# Reading the interface of a minibinder against an SHSP domain

The starting design is a helical minibinder of 67 residues, modeled against an SHSP domain-containing protein from unclassified Candidatus Peregrinibacteria.

Target sequence: MSIGIQNITGIKKKEELIISQVKREHDLTIDKIQDDKVEDLASKASCGELDVDVYRDYENLYIIAQIPGIKKNGIKILLHFDVLLLEGERKFPLDRELMPITEECQWGEFRRRIVLPEDVDTTKLKASFENNVLIISIPIIEKAKMKMIEIE

Starting binder sequence: ESSEARLKRLFRRYADDYGALAREAARSDRFTPEEQKHIIIYVLLQPDVPAEERAWLARRYRELKAQ

Predicted structure:
Amino acid sequence: MSIGIQNITGIKKKEELIISQVKREHDLTIDKIQDDKVEDLASKASCGELDVDVYRDYENLYIIAQIPGIKKNGIKILLHFDVLLLEGERKFPLDRELMPITEECQWGEFRRRIVLPEDVDTTKLKASFENNVLIISIPIIEKAKMKMIEIE
Amino acid sequence: ESSEARLKRLFRRYADDYGALAREAARSDRFTPEEQKHIIIYVLLQPDVPAEERAWLARRYRELKAQ
């Protein structure tokens, strides 16, 4: 695979977007993938998985994850077009030399990629994290909502 | 049509086929440097991209960013 690179002169780096945080019902920020993330994506193969459930009603798509043992500020939510990237780390709680006997839990870094459907408005994505449950809500675009209502 | 709309259509057309997406982007007289950066990020988000290809894409991103 080959991608030609043209000489680019005078092009300034895009200013980093400052996402306004609204601390009310949804207080996690959703960020765009920035330059420094590209190296991370290129260098890391895969992390542990994060299980999610996906639901919808007439108003929203919902993505729900149970994430024990993590604080709100340890959750990163990144969006690039229709791809949502969820990242964080479940830190192992003991700092001692241990002999494993049974290992079924997931510890360490996790990363989950979710491809969003076409009928949601990703510019209005909101997220909250309370009681170790992440809830992401994404409104269904108005045209799709009208079609569902008319059918019923 | 905006760059965002064109890229959305491109990504939907080549969903789950990063090789086809990369070949389409390699016809690069159709994409600005900023558009090429977005395509690179999208490919890096796909599963199972070989490490050599990821490294090459990161190098191309750095070249596009250098200005």
């Amino acid at each position: 695979m080959s991608i030609g690179i043209q000489n680019i002169t005078g092009i300034k780096k895009k200013e980093e977007l400052i996402i306004s945080q609204v601390k009310r019902e949804h207080d996690l920020t959703i960020d765009k993938i920035q330059d420094d993330k590209v190296e991370d994506l290129a260098s890391k193969a895969s992390c542990g998985e994060l299980d999610v459930d996906v639901y919808r009603d007439y108003e929203n798509l919902y993505i729900i994850a149970q994430i024990p043992g993590i604080k709100k500020n340890g959750i990163k939510i990144l969006l690039h077009f229709d791809v949502l990237l969820l990242e964080g780390e479940r830190k192992f709680p003991l700092d001692r030399e241990l002999m494993p006997i049974t290992e079924e839990c997931q510890w360490g870094e996790f990363r989950r990629r979710i491809v969003l459907p076409e009928d949601v408005d990703t510019t209005k994505l909101k997220a909250s994290f309370e009681n170790n449950v992440l809830i992401i809500s994404i409104p269904i675009i108005e045209k799709a909502k009208m079609k569902m209502i008319e059918i019923e | 049509e905006s760059s965002e709309a064109r890229l959305k259509r491109l990504f939907r057309r080549y969903a789950d086929d990063y090789g086809a997406l990369a070949r389409e982007a390699a016809r690069s007289d159709r994409f600005t440097p900023e558009e090429q950066k977005h395509i690179i990020i999208y490919v890096l988000l796909q599963p199972d991209v070989p490490a050599e290809e990821r490294a090459w894409l990161a190098r191309r991103y750095r070249e596009l960013k250098a200005q």

Binder helix 1 rests on target F81 and reaches E118. Helix 3 lies across a largely nonpolar patch that includes target I33, L41, H80, V83 and L85, while helix 4 meets the target helix bearing D35, E39 and A42.

All structures here are models, so every effect on binding is a prediction, not a measurement. Each candidate is compared with the baseline, the best design so far, and its changes are kept only if it ranks better. Changes always name binder residues.

## 1. F11E/E53A

Can an acid replace an aromatic ring? In helix 1, F11 packs on target F81, while E53 in helix 4 has no steady partner.

The candidate ranks far worse. E11 sits near target D82, the pose shifts, and binder Y42 loses its hydrogen bond to D82. Lost packing and repulsion between acids are likely causes.

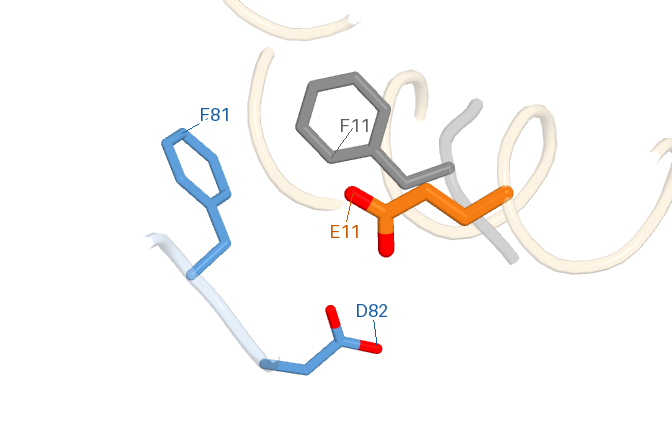
F11E beside target F81 and D82, with the old side chain gray, the new one orange and target residues blue. Dashes in these pictures mark polar contacts in a single prediction; only those that persist from model to model count as bonds in the text.

## 2. I41M/Y61I

How much does shape matter among greasy side chains? I41 in helix 3 packs on target I33, V38 and H80. Y61 in helix 4 lies against target V38 and D35, hydrogen-bonding to the latter.

Predicted affinity is far lower. M41 keeps the same partners in a shifted pose, but I61 touches only V38. Isoleucine has no hydroxyl to offer D35, which may explain part of the loss.

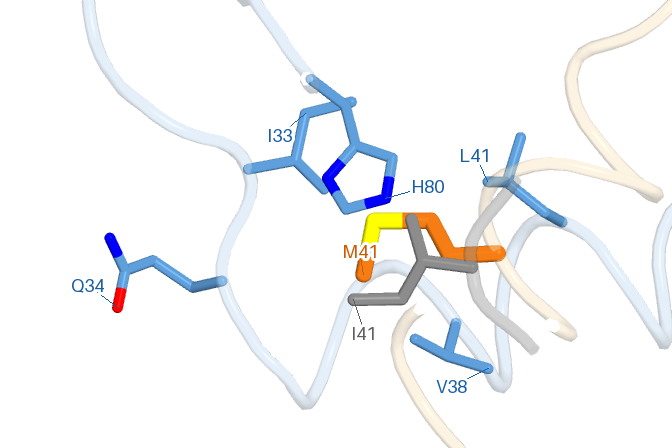
I41M near target I33, V38, L41 and H80.

## 3. L45W/L57I

What does a larger side chain do mid-interface? L45 in helix 3 packs on target I33, L41, H80, V83 and L85, and its backbone hydrogen-bonds to R113. L57 makes no steady target contact.

This pair ranks far worse. W45 reaches toward target K37, L78 and E87, the pose moves, and binder H38 and Y42 lose their hydrogen bonds. Tryptophan probably cannot fit without disturbing its neighbors.

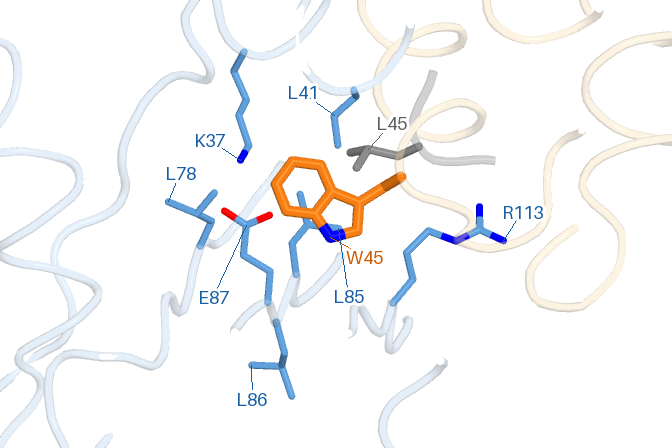
L45W among target K37, L41, L78, L85, E87 and R113.

## 4. I40F/W56M

Do residues outside the interface matter? Neither I40 in helix 3 nor W56 in helix 4 steadily touches the target.

The result is a much lower predicted affinity. The replacements find no partners either, and binder R54 even gains a hydrogen bond to the backbone of target L41. The contacts do not explain the drop; altered packing within the binder is one possibility.

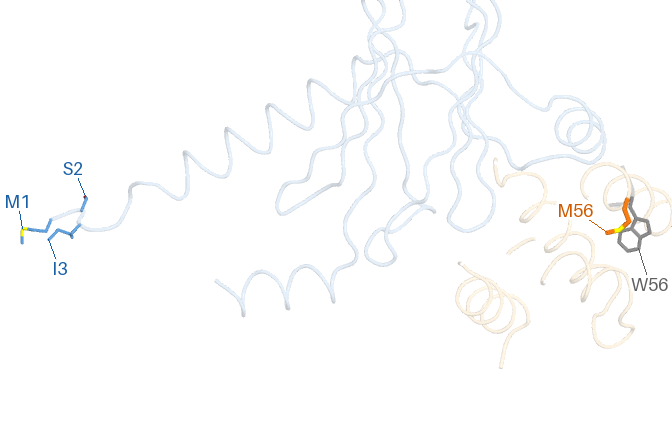
W56M with target M1, S2 and I3.

## 5. E34L/I41Y

What follows when helix 3 takes on more bulk? E34 has no steady partner, while I41 sits against target I33, V38 and H80.

The candidate ranks far below the baseline. L34 picks up target L28 and D31, and Y41 hydrogen-bonds to E25. However, the pose shifts, Y41 leaves target V38, and binder L45 leaves I33. The new contacts seem to come at the expense of the original fit.

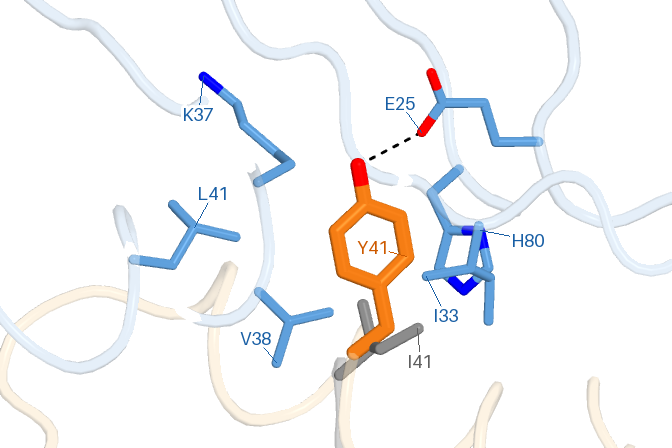
I41Y with target E25, I33, K37, V38, L41 and H80.

## 6. K8S/Q67N

Does side-chain length count here? K8 in helix 1 packs on target F81, and Q67 ends the chain without a steady contact.

The ranking is about the same, so the baseline stays. S8 only grazes F81, and N67 remains free. The lysine's packing appears to contribute little.

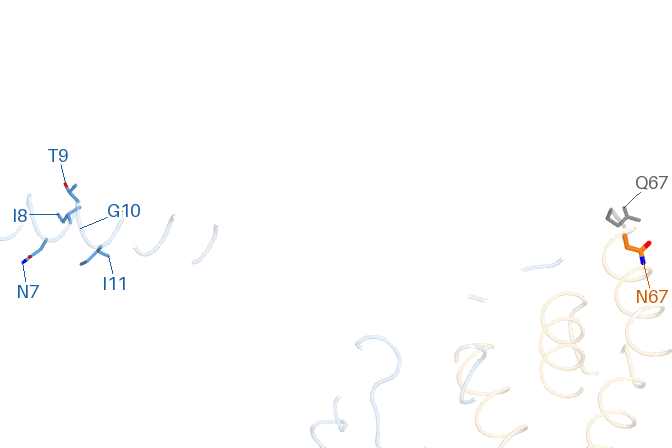
Q67N with target N7, I8, T9, G10 and I11.

## 7. A26G/S28A

What about small changes around helix 2? A26 lies in that helix and S28 in the following loop, neither with a steady target partner.

Predicted affinity is lower. The new residues make no steady contact, yet the pose shifts and binder L7, K8 and F11 all leave target F81. Glycine tends to weaken helices and serine can cap them, so either change might loosen the support for helix 1.

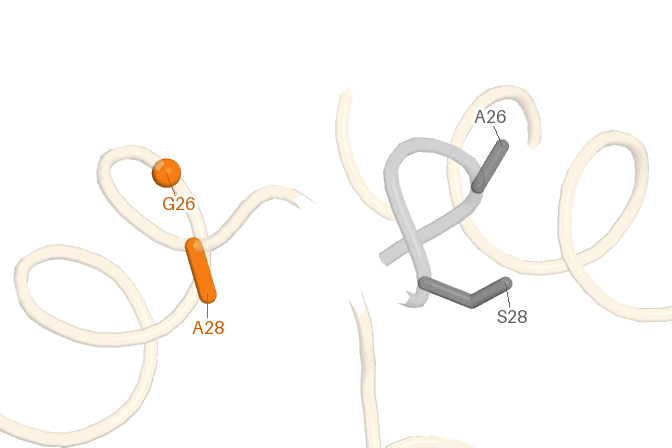
A26G/S28A, with the old binder laid onto the new pose and no target residue close enough to draw.

## 8. K8R/H38Q

How do other polar residues fare around target F81? K8 packs on that ring. H38 in helix 3 touches both F81 and target H80, with a backbone hydrogen bond to H80.

This candidate ranks better, and K8R/H38Q enters the baseline. R8 and Q38 keep the same partners, so the contacts leave the gain unexplained. A subtly better fit is plausible, but neither change can take the credit alone.

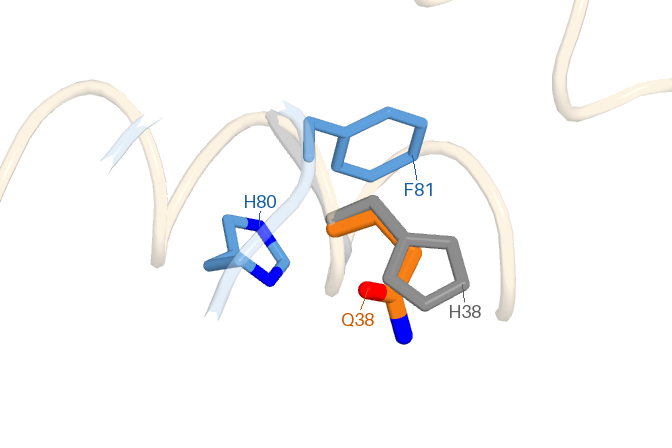
H38Q beside target H80 and F81.

## 9. L7V/R62V

Can valine serve on both sides of the interface? L7 in helix 1 packs on target F81, and R62 in helix 4 forms a salt bridge with target E39.

Predicted affinity falls far below the baseline's. V7 still touches F81, but V62 has no steady partner. The missing salt bridge is a likely cost, and valine is also a poorer helix former than either original residue.

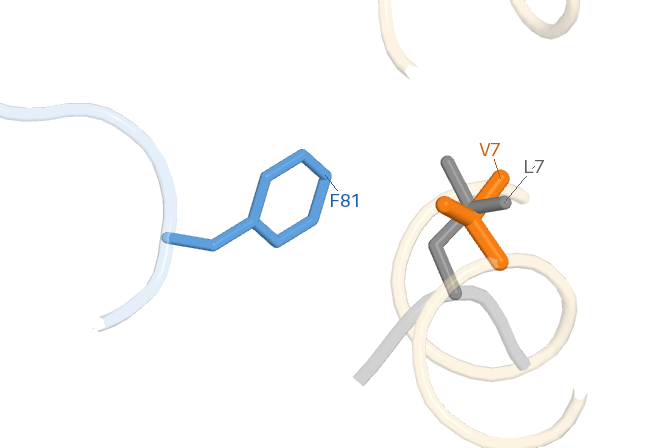
L7V next to target F81.

## 10. F11H/R54W

What happens with different rings at these sites? F11 packs on target F81. In the current baseline, R54 of helix 4 hydrogen-bonds to the backbone of target L41, A42 and K44 and packs on A42 and A45.

The pair ranks far worse, and the complex cannot be modeled with confidence. Histidine is more polar than phenylalanine, and tryptophan lacks arginine's flexible reach, so either could be responsible.

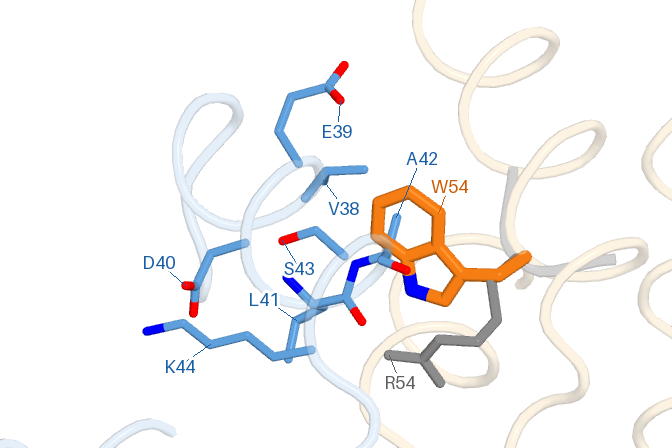
R54W near target L41, A42 and K44, with the variant laid onto the earlier design's pose.

## 11. Y42F/A58P

How much do a hydroxyl and a small helical residue matter? Y42 in helix 3 packs on target H80, F81, D82 and V83 and hydrogen-bonds to D82. A58 in helix 4 just brushes target E39 and A42.

The candidate's predicted affinity is far lower. F42 retains only H80 and V83, while P58 packs on A42. Losing the bond to D82 probably hurts, and proline may also distort helix 4.

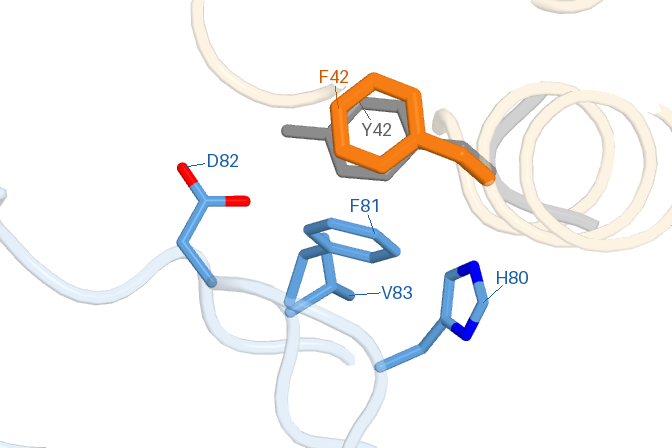
Y42F against target H80, F81, D82 and V83.

## 12. E4Q/R54H

Are two charged residues replaceable by largely neutral ones? E4 in helix 1 packs on target F81 in this baseline, and R54 bonds to the target backbone around A42.

This one ranks worse. Q4 keeps F81 and H54 keeps its hydrogen bond and packing with A42, but target L41, K44 and A45 are lost. Histidine's shorter reach may be the reason, though E4Q could contribute.

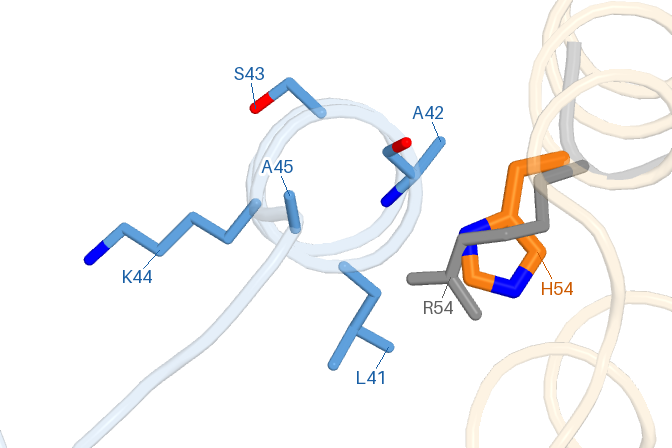
R54H beside target L41, A42, K44 and A45.

## 13. Y42H/L45W

What if a smaller ring accompanies a larger residue in helix 3? Y42 hydrogen-bonds to target D82, and L45 fills the patch around target L41, V83 and L85.

The combination ranks far worse. W45 adds target L78, L79 and L84, and H42 hydrogen-bonds to H80 instead of D82. Binder Q38 loses H80 altogether. As in candidate 3, tryptophan seems to gain contacts while disrupting those nearby.

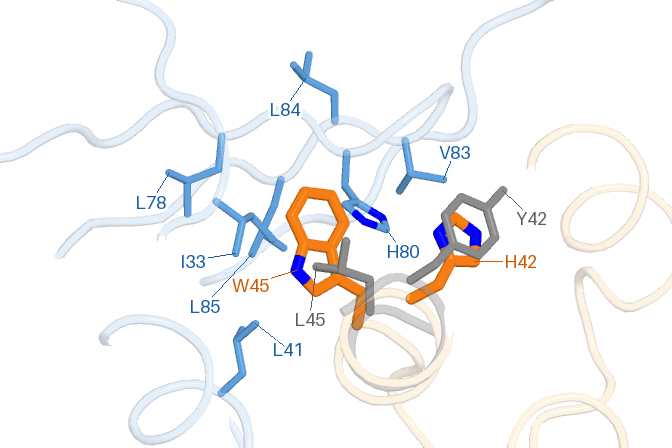
Y42H/L45W with target I33, L41, H80, V83 and L85.

## 14. L44P/R54K

How does the region around target A42 respond to proline and lysine? L44 in helix 3 packs on target L41 and A42, while R54 bonds to their backbone.

Predicted affinity is much lower, and no reliable pose emerges. Proline probably disrupts helix 3. Lysine keeps the positive charge but offers fewer hydrogen-bond donors than arginine, a possible added cost.

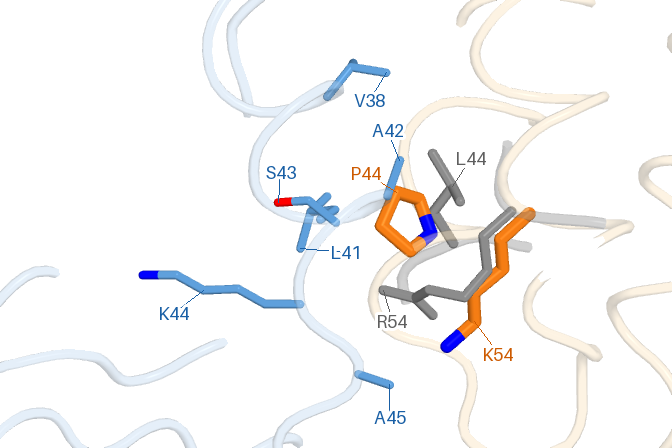
L44P/R54K near target V38, L41 and A42, with the variant laid onto the earlier design's pose.

## 15. E4Y/R12K

How particular is helix 1 about these side chains? E4 touches target F81. R12 packs on target E118 and forms salt bridges with it and D82.

Predicted affinity is essentially unchanged, and neither change is kept. Y4 packs on F81, while K12 retains E118 but loses D82. That bridge may be dispensable, unless the tyrosine offsets its loss.

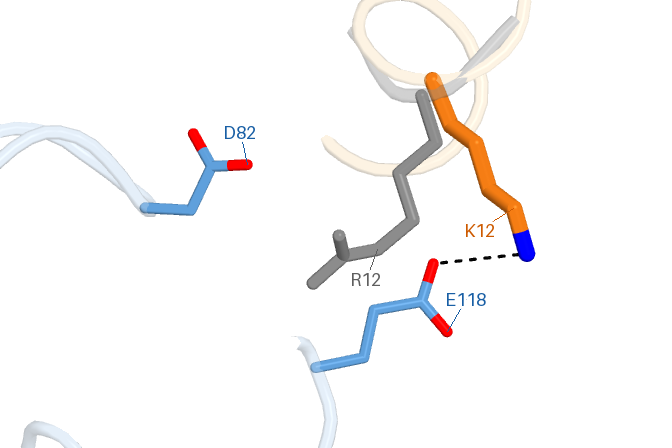
R12K with target D82 and E118.

## 16. R8I/L44N

What comes of making one site greasier and another more polar? R8 packs on target F81, and L44 on target L41 and A42.

The candidate ranks far worse, with its placement on the target uncertain. Since position 8 tolerates serine, suspicion falls more on asparagine, which suits a nonpolar surface poorly. R8I is not cleared, however.

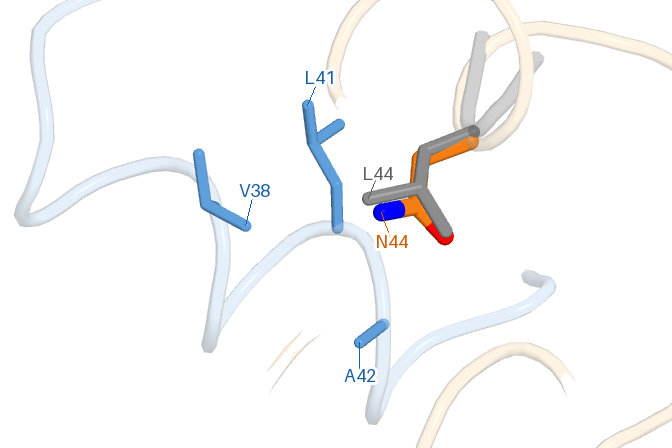
L44N near target V38, L41 and A42, with the variant laid onto the earlier design's pose.

## 17. E4Q/L45V

What does a smaller side chain do mid-interface? L45 spans target I33, L41, H80, V83 and L85, and E4 touches target F81.

Predicted affinity is lower. Q4 keeps its partner, and V45 keeps the backbone bond to target R113, but it packs only on L41 and V83. Valine probably underfills the site, although E4Q again clouds the attribution.

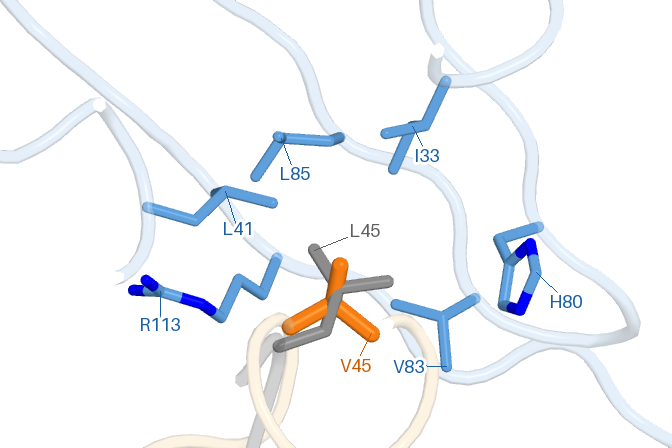
L45V among target I33, L41, H80, V83, L85 and R113.

## 18. V43I/Q46Y

How do larger residues fare around the end of helix 3? V43 has no steady target contact, and Q46, in the following loop, only skims target V83 and R113.

The candidate ranks better and becomes the baseline. Y46 packs on R113, while I43 has no steady partner. Binder Y42 loses target F81, and L45 loses its backbone bond to R113. An aromatic ring against arginine may outweigh those losses, though I43 could help within the binder.

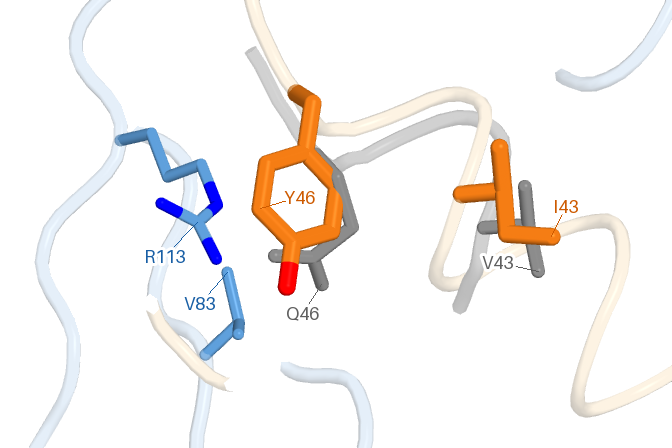
V43I/Q46Y with target V83 and R113.

## What this target wants from a binder

The best design carries K8R/H38Q/V43I/Q46Y. It ranks better than the start and has a confidently predicted interface.

Final binder sequence: ESSEARLRRLFRRYADDYGALAREAARSDRFTPEEQKQIIIYILLYPDVPAEERAWLARRYRELKAQ

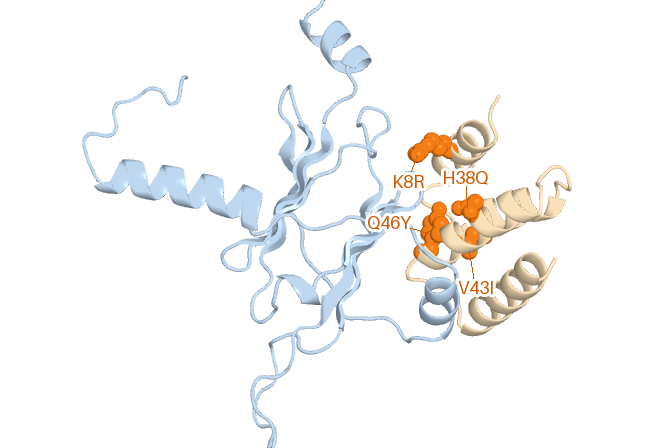
The whole final complex, with the target pale blue, the binder pale orange and side chains that differ from the start as orange spheres.

Because the changes come in pairs, preferences at single positions are inferences. At the center, the predictions favor medium-sized nonpolar residues: binder I41, L44 and L45 over the surface formed by target I33, V38, L41, A42, V83 and L85. Leucine at 45 appears to fit better than either valine or tryptophan.

Around that center, they favor binder L7 and F11 on target F81, and tyrosines at 42 and 61 that both pack and hydrogen-bond to target D82 and D35. Positive residues at binder 12 and 62 complement target E118 and E39, and R54 suits the area around target A42. The gains come with R8 and Q38 near target F81, and with I43 alongside Y46, which lies on target R113.

The predictions disfavor an acid near target D82, oversized or polar replacements in the nonpolar center, and proline within helices. They also argue for caution at binder positions such as 26, 28, 40 and 56, where changes can lower predicted affinity without steadily touching the target.